Engineer: The target is a MOSC domain-containing protein from Chloroflexota.

Target sequence: MPEGTVVLIYISPARGEPTVGVDQVHVIPGKGIQGDRYFSEQGKDGEGYRPDRQLTLIESEAIDAIRQEDSIPIFPADTRRNIITRGIRLNDLVGCDFFIGKIRVHGIRLCEPCNYLASRTHPQIITSMADRGGLRAEILSDGTISINDIITIAD

Starting minibinder: GEREEYYKELDEQDKKARKYMRRFVKALRKFQKKNPDLSSSGKKFLNYKIKMPDGKELTIQEIIDIQMPEMSDADFTDEDFERKEKIVKVLEKL

Analyst: All structures and binding outcomes here come from computed models of the complex, with nothing measured.

Engineer: Is the prediction a gain, a loss or no change from R29Q, in the binder's first helix?

Analyst: No change. Arginine and glutamine both rest against target T127, so that contact apparently needs no positive charge. The starting design remains the baseline.

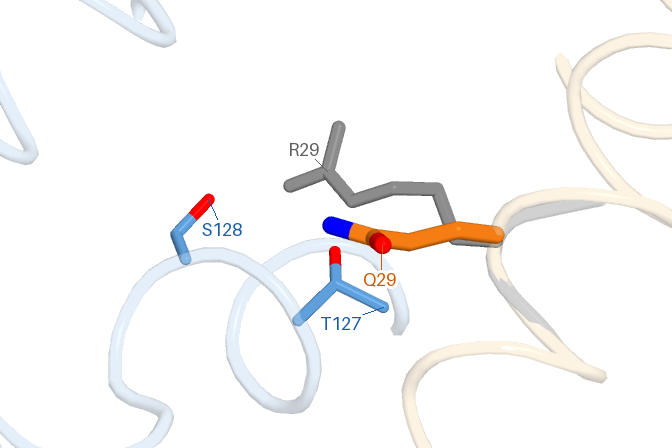
R29Q beside target T127 and S128, with the old side chain in gray, the new one in orange and target residues in blue. Only one of the repeated predictions is pictured each time, with dashes for its possible hydrogen bonds; the text counts only contacts that most of the models share.

Engineer: Is predicted binding gained or reduced with L10D, in the same helix?

Analyst: Reduced, so leucine stays. It lies against target I108, whereas the aspartate candidate cannot be placed reliably on the target. A likely reason is that a short, charged side chain is costly to bury against a hydrophobic one.

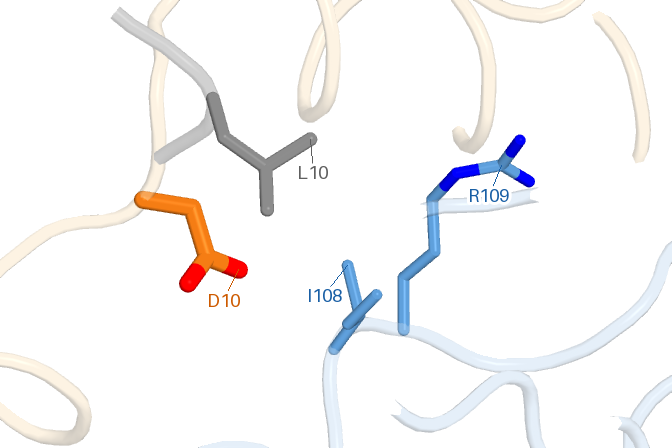
L10D laid onto the earlier design's pose, with target I108 and R109.

Engineer: After Y7A, also in helix 1, how well is this binder expected to bind?

Analyst: Probably far less well than before. The tyrosine fits against target H106 and I108 and hydrogen-bonds to target E138. Alanine has neither the ring nor the hydroxyl, which may be why this candidate has no dependable pose. Tyrosine is kept.

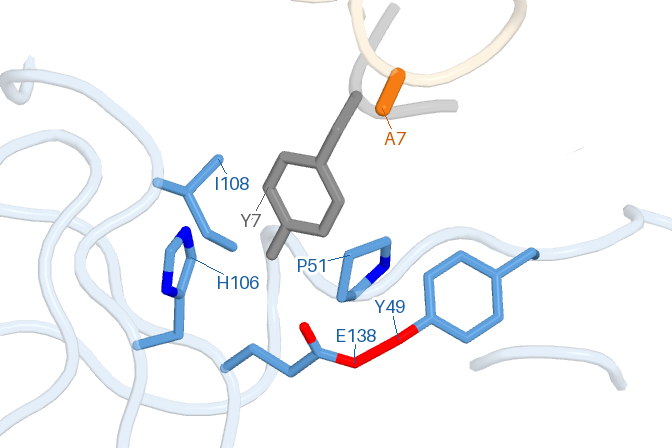
Y7A laid onto the earlier design's pose, with target H106, I108 and E138.

Engineer: Gain, loss or no change in the models from L46V, in helix 3?

Analyst: No change, and the baseline stands. Leucine touches target S119 and P123, while the shorter valine keeps only P123. Elsewhere, binder M71 picks up contact with target R53. Trimming this side chain seems to cost little.

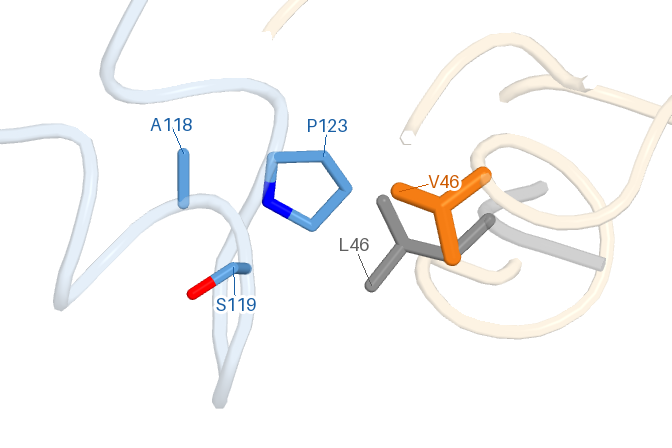
L46V with target A118, S119 and P123.

Engineer: Does M71T, in the loop after helix 4, raise or lower predicted binding?

Analyst: Neither, so it isn't adopted. Methionine leans on target R136 and hydrogen-bonds to it through the backbone, while threonine only grazes target R53. A new salt bridge between binder E70 and target R15 may make up the difference.

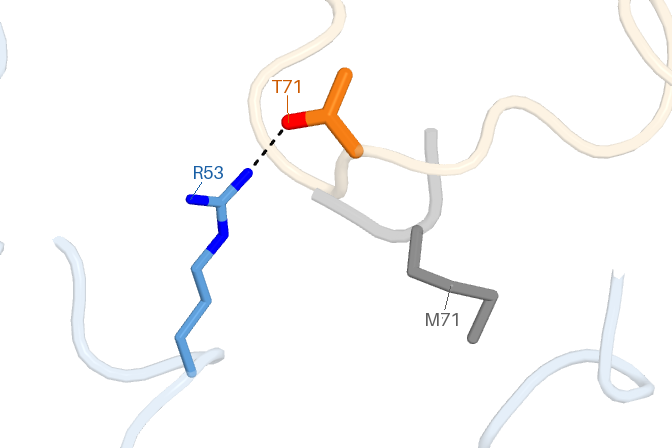
M71T with target R53, the old binder laid onto the new pose.

Engineer: How well should the binder bind with Q61S, in helix 4?

Analyst: Far better than before, by prediction, and this candidate becomes the baseline. Glutamine merely brushes target S119. Serine hydrogen-bonds to target N115 through both backbone and side chain, so a small polar residue seems to suit a close approach to that helix.

Although binder M68 loses its backbone bond to N115, binder R18 now meets target L110 and forms salt bridges with target E112 and D131. The benefit may therefore extend well beyond the mutated site.

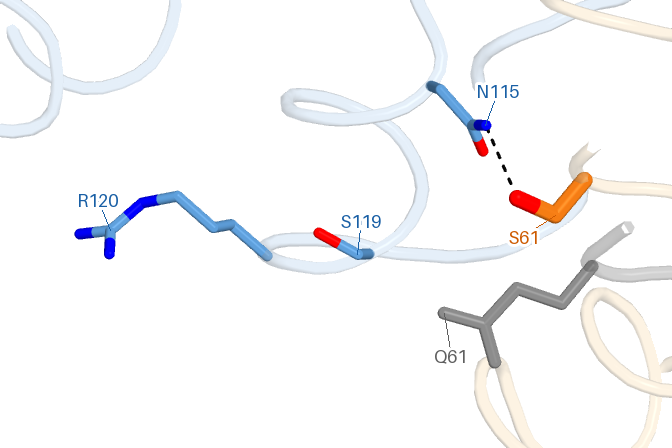
Q61S with target N115, S119 and R120.

Engineer: What is the computed effect of Q32E, in helix 1: gain, loss or no change?

Analyst: A large loss, so glutamine stays. On the target, it hydrogen-bonds to T127 and the backbone of P123, and sits against Q124. Glutamate holds no lasting contact. It is nearly the same shape, but it is charged and cannot donate a hydrogen bond to a backbone carbonyl, which plausibly makes it a poor fit here. Binder R18 also loses its contacts, and new ones at binder L46 and S61 don't compensate.

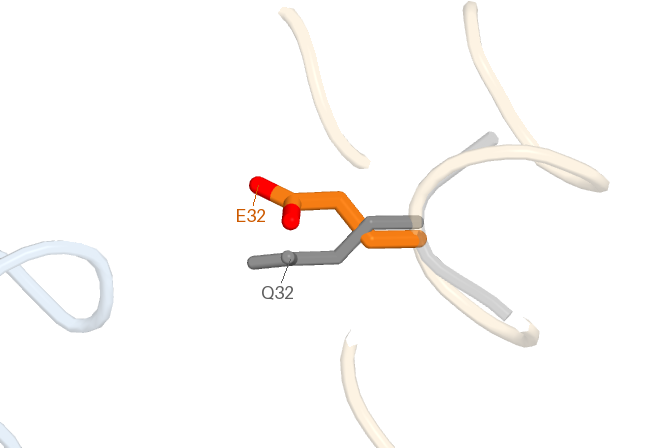
Q32E, the old binder laid onto the new pose, with no target residue near enough to draw.

Engineer: Is modelled binding gained or reduced with S61K, in helix 4?

Analyst: Greatly reduced, and serine is retained. Lysine lies against target S119 without serine's bonds to target N115, and the binder shifts. Binder M68 regains its backbone bond to N115, while binder R18 lets go of target L110, E112 and D131. This resembles the arrangement with glutamine, suggesting that a long side chain prevents the fit serine allows.

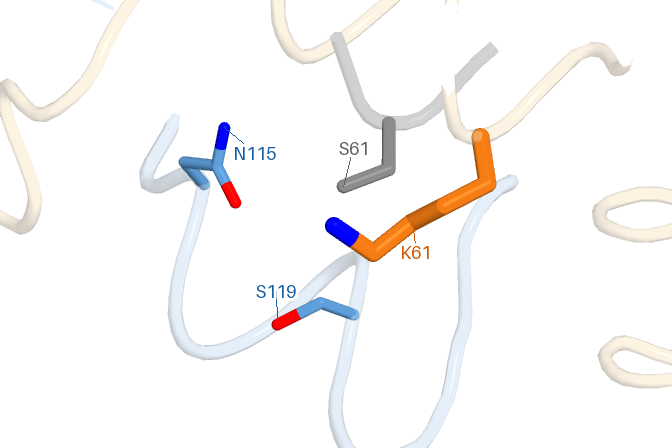
S61K with target N115 and S119.

Engineer: After S39L, in helix 2, how well is the binder predicted to bind?

Analyst: Probably better than before, and the mutation joins Q61S in the baseline. Serine scarcely reaches target H122 and P123, whereas leucine settles against target P123 and Q124. Its larger nonpolar surface presumably covers the proline ring better. Binder Q32 gives up contact with Q124, but hydrogen bonds appear from binder R18 to the backbone of target L110, and from the backbone of binder E70 to target R109.

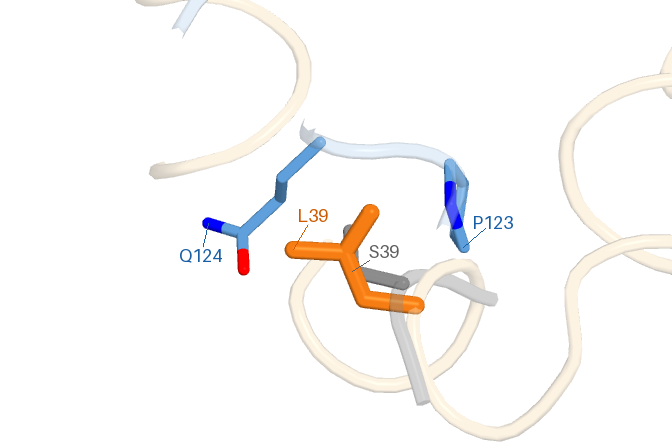
S39L with target P123 and Q124.

Engineer: Do the predictions show a gain, a loss or no change from Y7R, in helix 1?

Analyst: A large loss, so it is set aside. Arginine still touches target H106 and replaces the hydrogen bond to target E138 with a salt bridge, but it loses target I108. Binder E2 and R3 also lose hydrogen bonds to target Y49. Pairing charges apparently cannot replace the aromatic ring's fit on this patch.

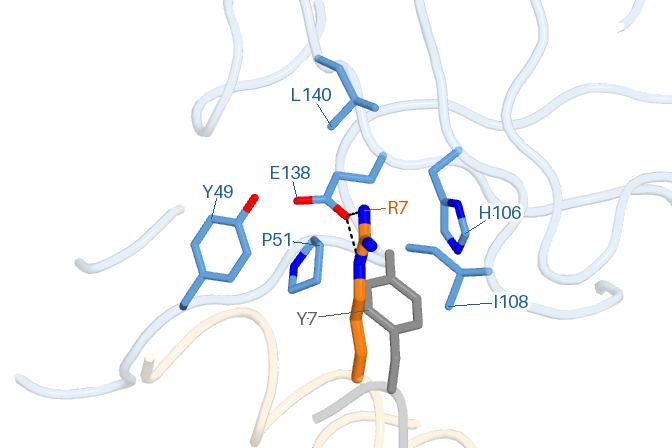
Y7R with target Y49, H106, I108 and E138.

Engineer: Does expected binding go up or down with Q32M, in the same helix?

Analyst: Neither, and the baseline keeps glutamine. Methionine trades the hydrogen bond to target T127 for packing against target Q124 and T127. Meanwhile, binder D73 gains a salt bridge to target R50, and binder E70 loses its bond to target R109. Since methionine manages without the hydrogen bond, glutamate's trouble here is more likely its charge.

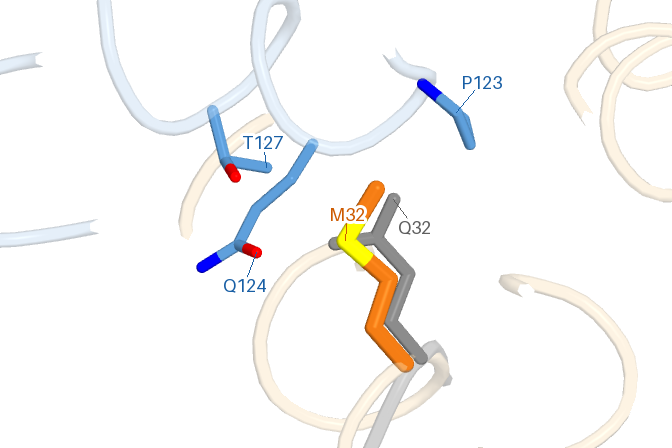
Q32M with target P123, Q124 and T127.

Engineer: With E70R, in the loop after helix 4, how well does the modelled binder bind?

Analyst: Probably about as well as before, so it isn't carried forward. The backbone bond to target R109 survives and the one to target R136 goes. This position works through its main chain, which may explain why reversing the charge is tolerated. Added contacts, including a salt bridge from binder D14 to R109, bring no clear advantage.

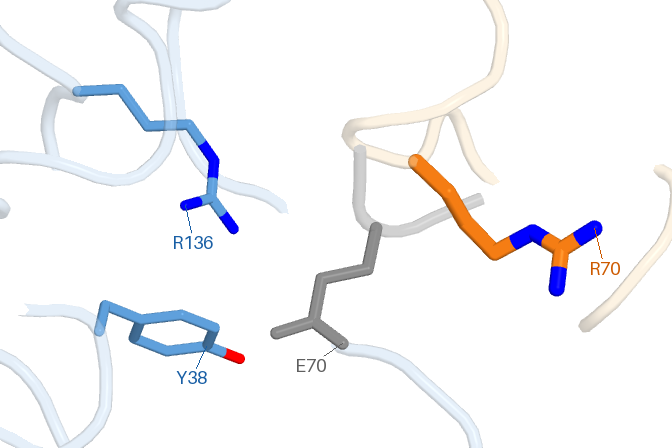
E70R with target Y38 and R136.

Engineer: Predicted gain, loss or no change from G42N, in helix 3?

Analyst: No change, and glycine remains. It hardly meets target P123, while asparagine hydrogen-bonds to the backbone of target A118 and S119 and nestles against target S119, H122 and P123. Binder L39 loses its hold on P123, however, so one contact may simply be displacing another.

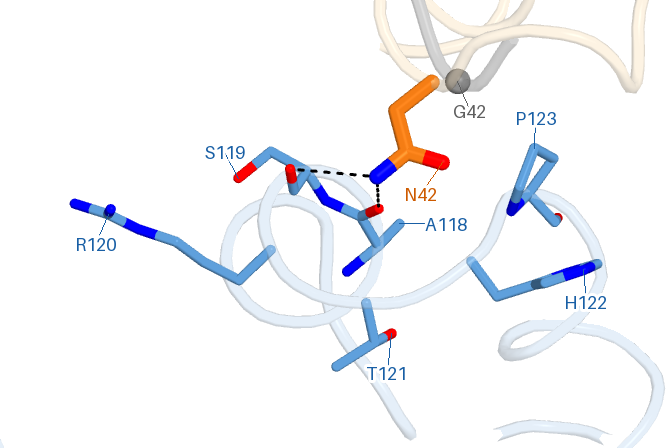
G42N with target A118, S119, H122 and P123.

Engineer: Is computed binding gained or reduced with L46S, further along that helix?

Analyst: Neither; it's unchanged, as is the baseline. Leucine now rests on target A118 and S119, and serine makes no persistent contact. Binder E70 also loses its backbone bond to target R109. Together with the valine candidate, this suggests that position 46 contributes little despite touching the target.

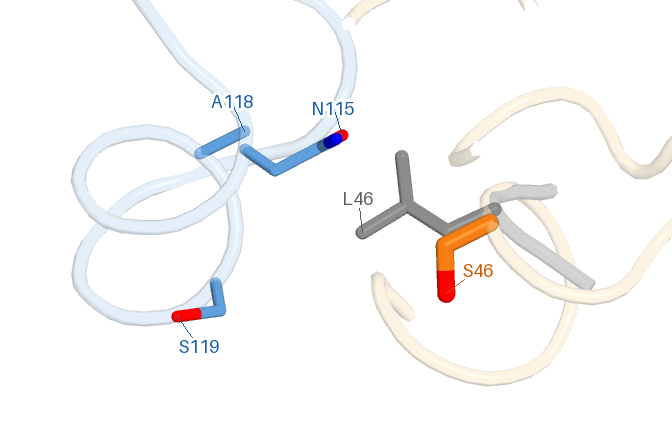
L46S with target N115, A118 and S119.

Engineer: After S61Q, which restores the starting residue in helix 4, how well is the binder expected to bind?

Analyst: Probably far less well, so serine stays. Glutamine only skims target N115 and S119, and serine's hydrogen bonds disappear. Binder R18 loses target L110, and binder R3 loses its bond to target Y49. Extra packing on target E138 doesn't offset this. The preference for serine holds with binder L39 in place.

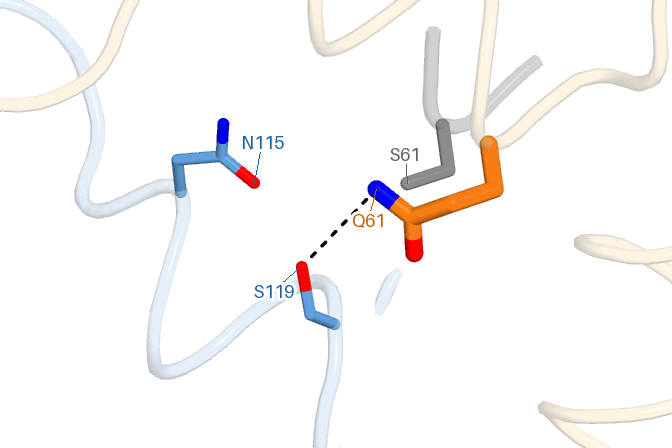
S61Q with target N115 and S119.

Engineer: Is E2D, at the start of helix 1, a predicted gain, a loss or no change?

Analyst: No change, so glutamate is kept. It lies against target Y49 and hydrogen-bonds to its backbone, while the shorter aspartate only just reaches it. Binder R18's bond to the backbone of target L110 also goes. These contacts appear dispensable.

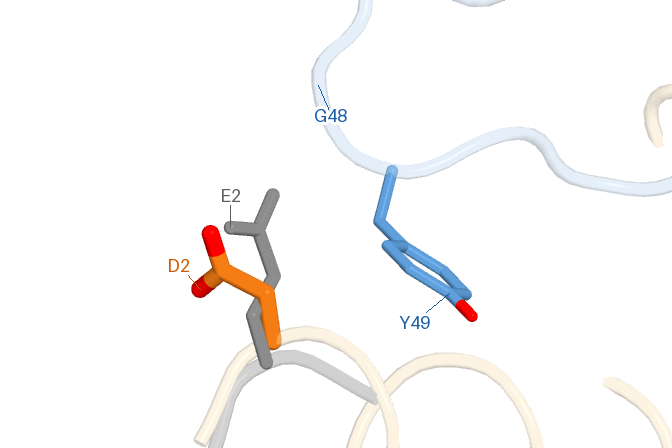
E2D with target G48 and Y49.

Engineer: Is predicted binding gained or reduced with D73P, in the loop after helix 4?

Analyst: Gained, and this candidate becomes the baseline. Proline stays against target R109 but gives up aspartate's salt bridge to it. Binder L10 now reaches R109 too, and binder Y6 hydrogen-bonds to target D52, while hydrogen bonds to target Y49 and L110 are lost. Proline restricts the backbone and may steady the loop, though the contacts alone don't explain the gain.

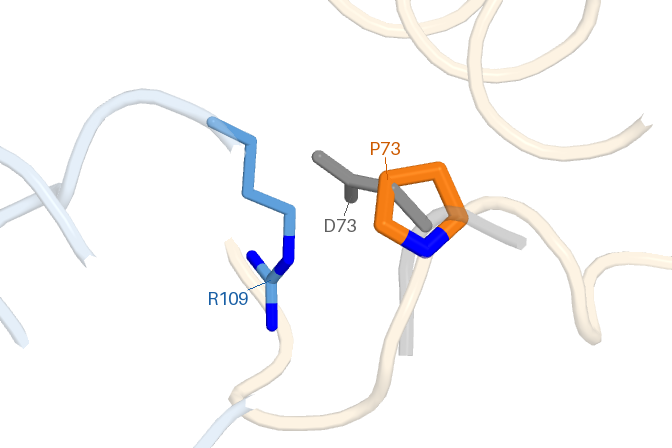
D73P with target R109.

Engineer: After M21Q, in helix 1, how well does the binder bind in the models?

Analyst: Probably about as well as before, and methionine stays. It rests against target E112, which glutamine touches only faintly. That packing seems to matter little, perhaps because binder R18 already pairs with E112.

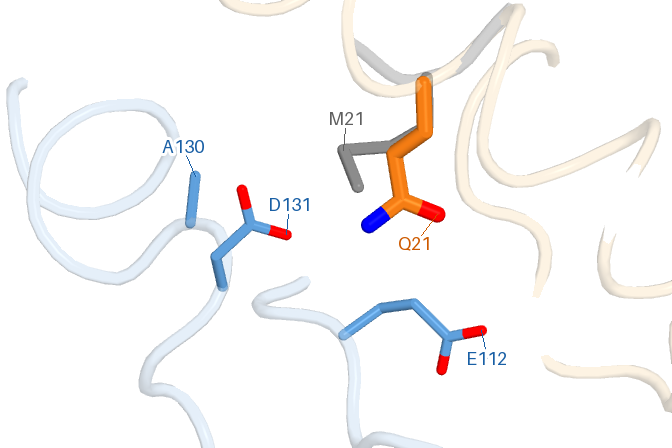
M21Q with target E112, A130 and D131.

Engineer: Which design is best overall?

Analyst: The one carrying S39L, Q61S and D73P. It is predicted to bind far better than the start, with a confidently modelled interface.

Its sequence: GEREEYYKELDEQDKKARKYMRRFVKALRKFQKKNPDLLSSGKKFLNYKIKMPDGKELTISEIIDIQMPEMSPADFTDEDFERKEKIVKVLEKL

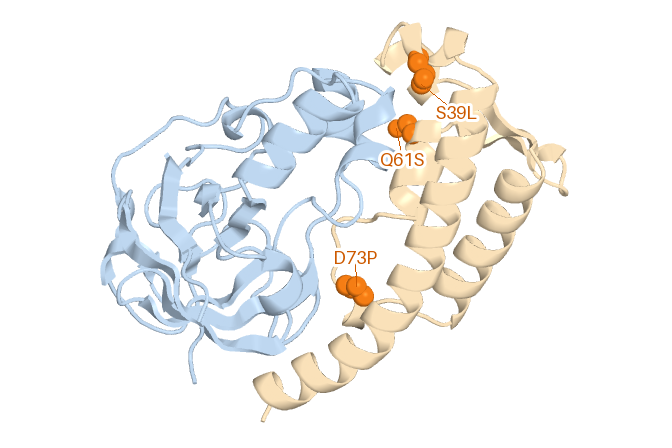
The whole final complex, with the target in pale blue, the binder in pale orange and side chains that differ from the start as orange spheres.

Engineer: What does this target want from a binder?

Analyst: The predictions favor tyrosine at binder position 7 and a hydrophobic residue such as leucine at 10, together covering target H106 and I108, with the tyrosine bonding to target E138. At 61 they favor a small polar residue, serine, bonded to target N115, which goes along with salt bridges from binder R18 to target E112 and D131. Around target P123, Q124 and T127, they favor leucine at binder position 39 and an uncharged glutamine or methionine at 32. Proline is preferred over aspartate at 73, beside target R109.

They disfavor acidic residues at binder positions 10 and 32, alanine or arginine at 7, and long side chains such as glutamine or lysine at 61. Positions 2, 21, 29, 42, 46, 70 and 71 tolerate the mutations tried without a predicted benefit, so an added contact is worth judging by what happens across the whole interface.